Designing an antibody Fv against a DUF433 protein

The binder covered a largely helical surface of a bacterial DUF433 domain-containing protein. This surface included exposed tryptophans, an acidic helix running into a loop, and a stretch near the C-terminus.

Target sequence: MLFTRQCAVRESEVESMAQRTVLRLGQHVVSDPEICGGSPTVAGTRVPVRVISGWWKAGMTLDEIMDGYPHLKPEQVTAALTYYFENREEIEREIEANSEAQWRRLTPVVEVVA

Starting Fv: VH: QVQLQESGPGLVKPSETLSLTCTVSGGSINSDYLEWGWIRQPPGKGLEWIGSIFGNGATYYNPSLKSRVTISVDTSKNQFSLKMNSMTAADTAVYYCARIMYAIGPDDTPSYRHIFYYWGQGTLVTVSS VL: QSALTQPPSVSGAPGQRVAISCTGSSANIGAGNYVHWYQQLPRTAPKLLIYGSTNRRSGVPDRFSGSQSGTSASLVITGLQPEDEADYFCQSYDSSLKAAVFGTGTKVTVL

All structures and binding outcomes here were predicted by computer, and none was measured. Numbering runs sequentially along each chain. Binder residues carry the label VH or VL, and unlabelled residues belong to the target. Each variant was made from the best design so far, called the parent.

1. The short version for VL N55K/S58L was likely worse binding, so the parent stayed. In CDR-L2, VL Asn55 had rested on the target's Pro70, whereas lysine found no lasting partner. VL Ser58 had hydrogen-bonded to Asp67 and the backbone of Asp63. Leucine still touched both but kept only its main-chain bond to Asp67. A small hydroxyl probably suited this acidic helix, though either edit could explain the loss.

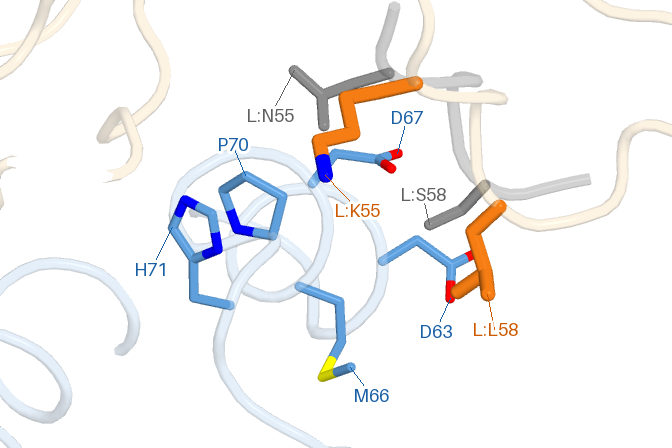
VL N55K/S58L near target Asp63, Asp67 and Pro70, with old side chains gray, new ones orange and target residues blue. Only one of the repeated predictions is pictured each time, with dashes for its possible hydrogen bonds; the text follows the consensus of the predictions, so the two can differ.

2. When we introduced VH Y102F/A103P, we saw far looser predicted binding. In the parent's CDR-H3, VH Tyr102 lay against Trp55 and Leu106, and VH Ala103 against Gly68. The variant could not be placed reliably, so its contacts were unknown. Proline restricts the backbone and may have distorted the loop, but the missing tyrosine hydroxyl could also have mattered.

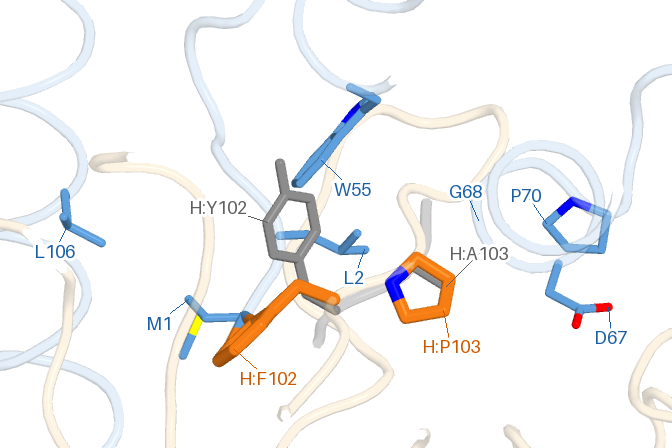
VH Y102F/A103P with target Trp55, Gly68 and Leu106.

3. The VH Y60M/Y117F variant's predicted affinity decreased sharply. VH Tyr60 in CDR-H2 had touched Val110, while VH Tyr117 in CDR-H3 had lain against Glu64 and Asp67, hydrogen-bonding to the latter. No dependable complex emerged for the variant. Phenylalanine cannot donate that bond, which offered one plausible cause.

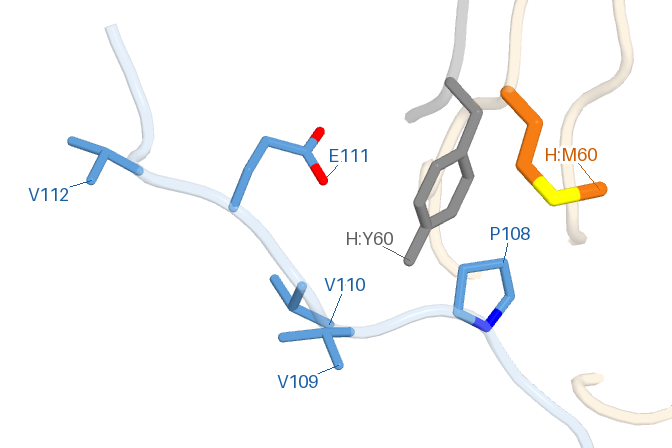
VH Y60M beside the target stretch from Pro108 to Val112.

4. For VH Y60F with VL Y93T, the short version was likely no change, and the parent was retained. The binder shifted, and the ring at VH 60 moved from Val110 to Thr107 and Pro108. In CDR-L3, threonine lost the contact that VL Tyr93 had made with Val113. These contacts with the target's tail therefore seemed replaceable.

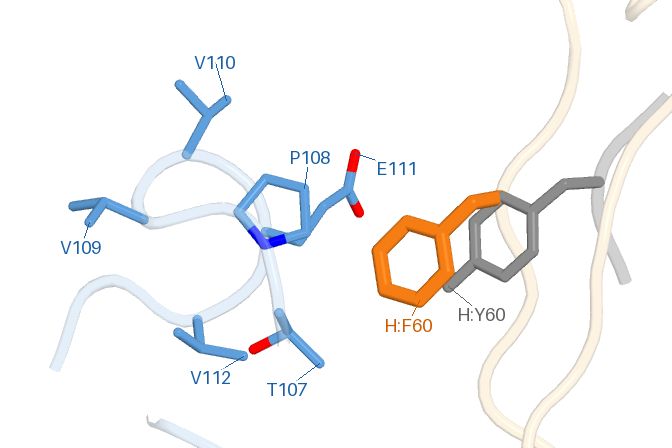
VH Y60F with target Thr107, Pro108 and Val110.

5. Introducing VH Y33L/L34F gave tighter predicted binding, and this variant became the parent. In CDR-H1, VH Tyr33 had touched Trp55, Gln102 and Leu106, of which leucine kept only Trp55. VH Phe34 preserved the old leucine's contacts with Trp55 and Ala58 and also reached Met60, perhaps filling this hydrophobic patch more fully. Elsewhere, VH Asp108 gained a hydrogen bond to the Arg46 backbone and VH Tyr112 met Pro70, while VH Phe54 left Trp103 and VH Tyr60 left Val110.

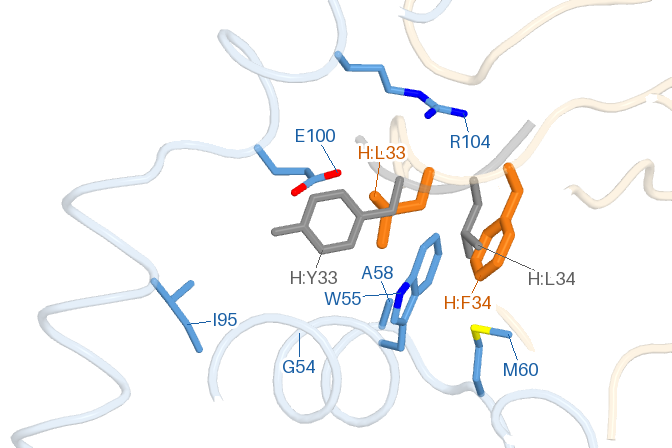
VH Y33L/L34F with target Trp55, Ala58 and Met60.

6. With VH Y117W and VL R56E, computed affinity fell steeply, and the variant had no trustworthy placement. Tryptophan replaced the hydroxyl-bearing ring that had bonded to Asp67 with a bulkier one. VL Arg56 had only grazed Asp67, but glutamate there would bring like charges together. Either effect might have been responsible.

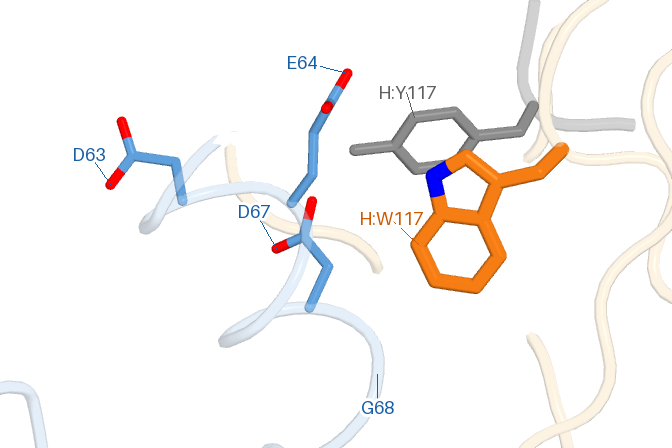
VH Y117W with target Asp63, Glu64, Asp67 and Gly68.

7. In short, VH G105S/P110V likely bound far worse. In CDR-H3, VH Gly105 had just brushed His71, and VH Pro110 had leaned on Phe3 and Thr4. The new complex was too uncertain to interpret. Glycine permits unusual backbone angles and proline limits them, so replacing both may have changed the loop's shape.

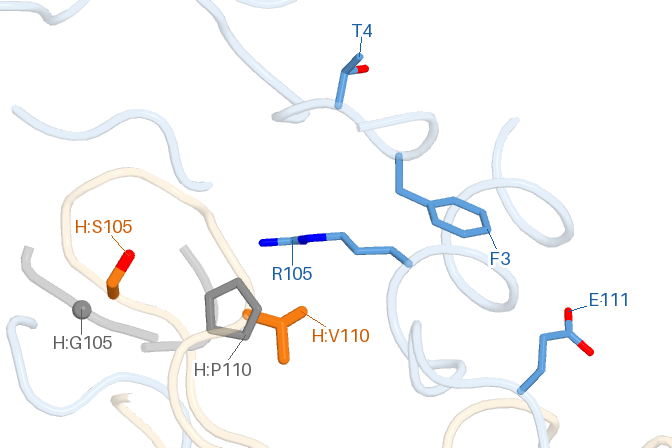
VH G105S/P110V with target Phe3, Thr4 and Arg105.

8. When we introduced VH I104F with VL N55Y, modelled binding tightened, and both edits were carried forward. VH Ile104 had contacted Tyr69 and His71. Phenylalanine kept the main-chain hydrogen bond with Gly68 and settled among Trp55, Tyr69, Arg105 and Leu106, whose rings and aliphatic portions plausibly suited a large aromatic group. VL Tyr55 retained Pro70 and added packing and a hydrogen bond with His71. The binder also shifted, with VH Pro106 replacing VH Asp108 as the partner of the Arg46 backbone. Neither edit could be credited alone.

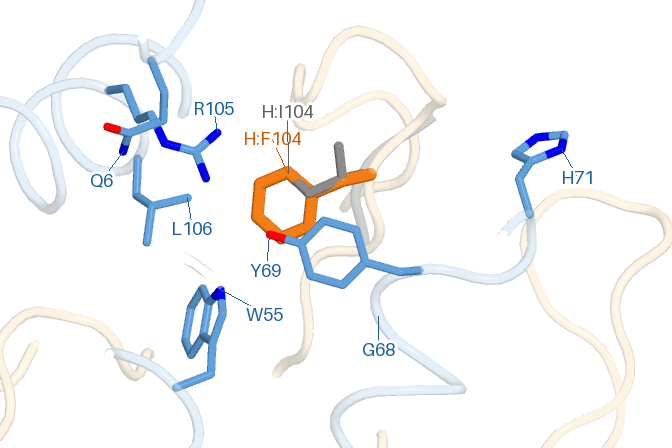
VH I104F with target Trp55, Gly68, Tyr69, Arg105 and Leu106.

9. The VH R113E/Y118Q variant's predicted affinity increased, making it the parent. In CDR-H3, VH Arg113 had touched Val109 and VH Tyr118 had hydrogen-bonded to Glu64, yet neither replacement held a stable contact. Elsewhere, VH Asp32 gained Gln102, VH Ala58 gained Thr107 and VH Arg99 gained Met60, while other contacts lapsed, including that of VH Phe34 with the target's Ala58. These exchanges did not clearly explain the improvement.

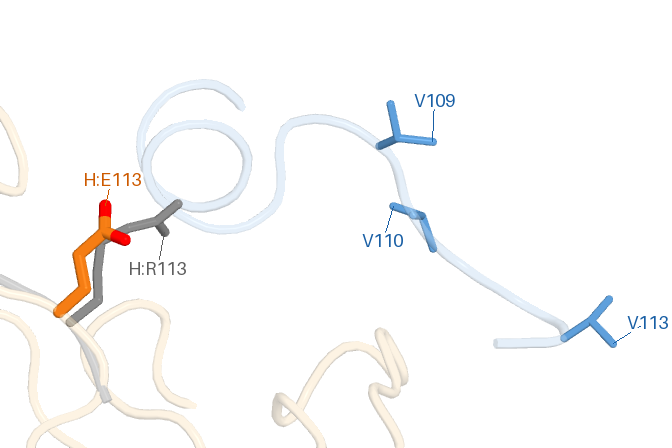
VH R113E with target Val109, Val110 and Val113.

10. The short version for VH F34L/G55A was likely worse binding. VH Phe34 had pressed against Trp55 and Met60, which leucine scarcely reached. In CDR-H2, VH Ala55 made fuller contact with Trp103 than glycine had. The result fitted a preference for a ring at VH 34, although losing the glycine may have carried its own cost.

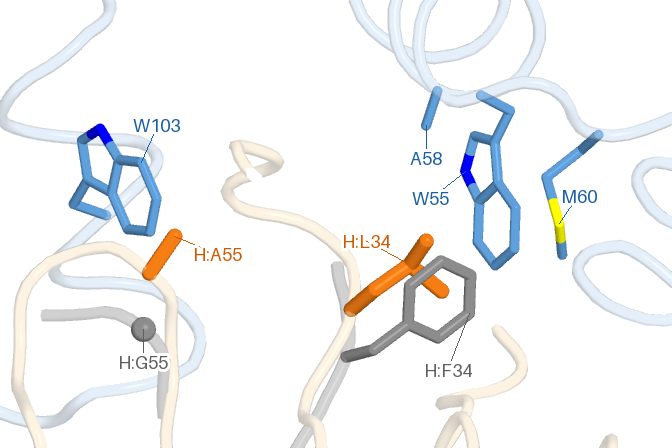
VH F34L/G55A with target Trp55, Ala58, Met60 and Trp103.

11. Introducing VH L33A/D107E loosened predicted binding. VH Leu33 had sat against Trp55 and VH Asp107 against Arg46. Their replacements only skimmed Phe3 and Gln6, respectively. The binder shifted, gaining contacts near the target's N-terminus and losing some at Leu106 and Thr107. Alanine may have been too short to cover Trp55, and glutamate, despite its unchanged charge, too long for its site.

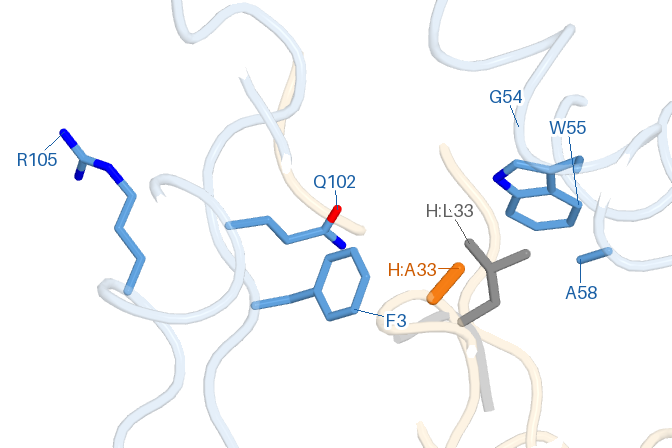
VH L33A with target Phe3, Trp55 and Gln102.

12. The VH F34N/P106G variant's computed affinity decreased. Asparagine at VH 34 kept Trp55 but lost Met60. VH Pro106 had touched His71 and shared a main-chain hydrogen bond with Arg46, whereas glycine merely grazed His71. The binder moved, and CDR-H2 lost contacts with Leu106 and Thr107. Reduced hydrophobic cover and a more flexible CDR-H3 were both reasonable explanations.

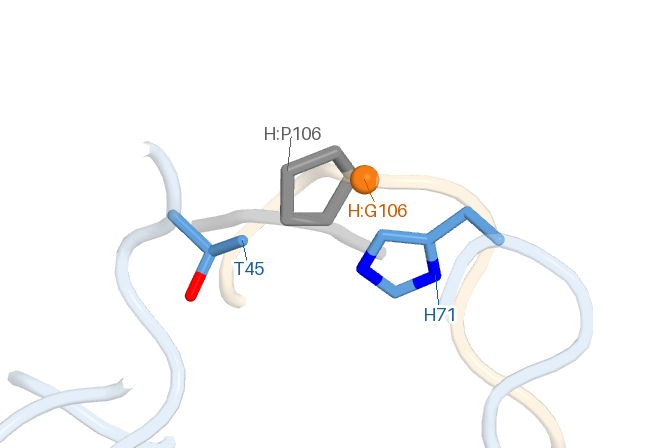
VH P106G with target Thr45 and His71.

13. In brief, VL Y51N/R57S likely bound much worse. The framework residue VL Tyr51 had lain across Asp67 and Pro70 and hydrogen-bonded to the Asp67 backbone, while asparagine hardly reached Asp67. VL Ser57 gained a hydrogen bond to Asp67, which arginine had only brushed. That new bond apparently could not make up for the side chains removed.

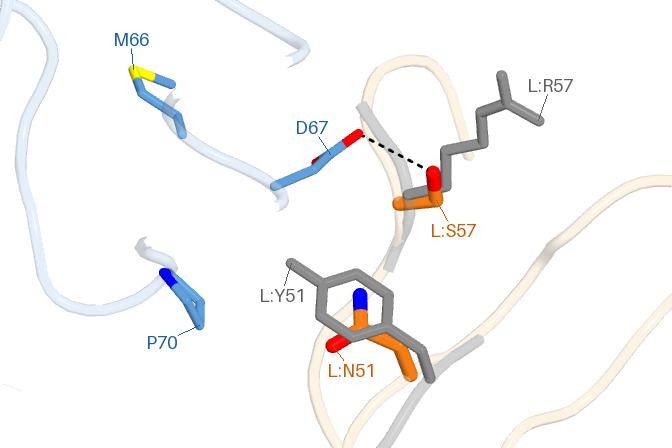
VL Y51N/R57S with target Met66, Asp67 and Pro70.

14. When we introduced VH F54G/A103T, predicted binding became far looser. VH Phe54 had spanned Trp103, Leu106 and Thr107, and glycine held none of them. Nearby, VH Asn56 lost Trp103 and VH Ala58 lost Thr107, while VH Phe104 left Leu106. Threonine at VH 103 kept Gly68 and added Pro70. Losing the ring seemed the likelier cause, though a branched residue might also have strained CDR-H3.

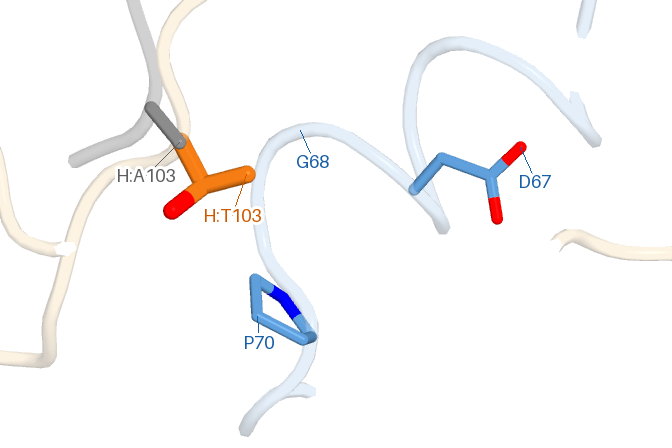
VH A103T with target Asp67, Gly68 and Pro70.

The best design was variant 9, which carried VH Y33L/L34F/I104F/R113E/Y118Q and VL N55Y. It was predicted to bind far better than the starting Fv.

Final Fv: VH: QVQLQESGPGLVKPSETLSLTCTVSGGSINSDLFEWGWIRQPPGKGLEWIGSIFGNGATYYNPSLKSRVTISVDTSKNQFSLKMNSMTAADTAVYYCARIMYAFGPDDTPSYEHIFYQWGQGTLVTVSS VL: QSALTQPPSVSGAPGQRVAISCTGSSANIGAGNYVHWYQQLPRTAPKLLIYGSTYRRSGVPDRFSGSQSGTSASLVITGLQPEDEADYFCQSYDSSLKAAVFGTGTKVTVL

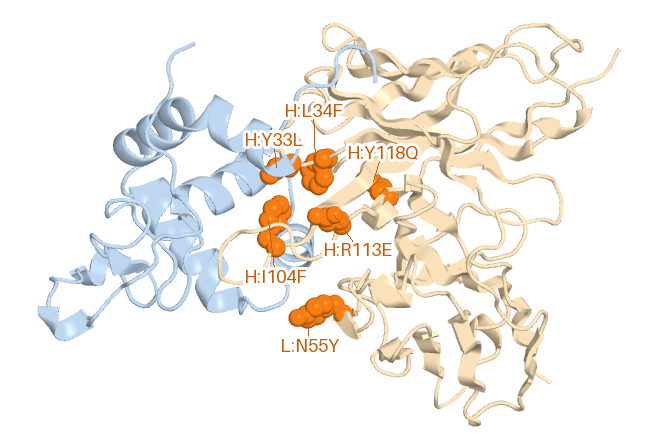
The whole final complex, with the target pale blue, the binder pale orange and side chains that differ from the start as orange spheres.

Because every edit came paired with another, the preferences at single positions remained inferences. On the target's hydrophobic surface, the predictions favored aromatic side chains: VH Phe34 on Trp55 and Met60, VH Phe104 among Trp55, Tyr69 and Leu106, VH Phe54 on Trp103, and VL Tyr55 on Pro70. Leucine at VH 33 added cover for Trp55. Along the acidic helix, they favored hydroxyls from VH Tyr117, VL Tyr51 and VL Ser58 around Asp67, alongside a salt bridge from the unedited VH Arg99 to Glu64.

The predictions also favored keeping VH Ala103, VH Gly105, VH Pro106 and VH Pro110, which probably shaped CDR-H3 for its main-chain bonds to Gly68 and Arg46. Contacts with the target's extreme C-terminus appeared dispensable. The changes to avoid were shrinking the rings at VH 34, VH 54 or VL 51, removing the hydroxyls around Asp67, and disturbing the CDR-H3 backbone.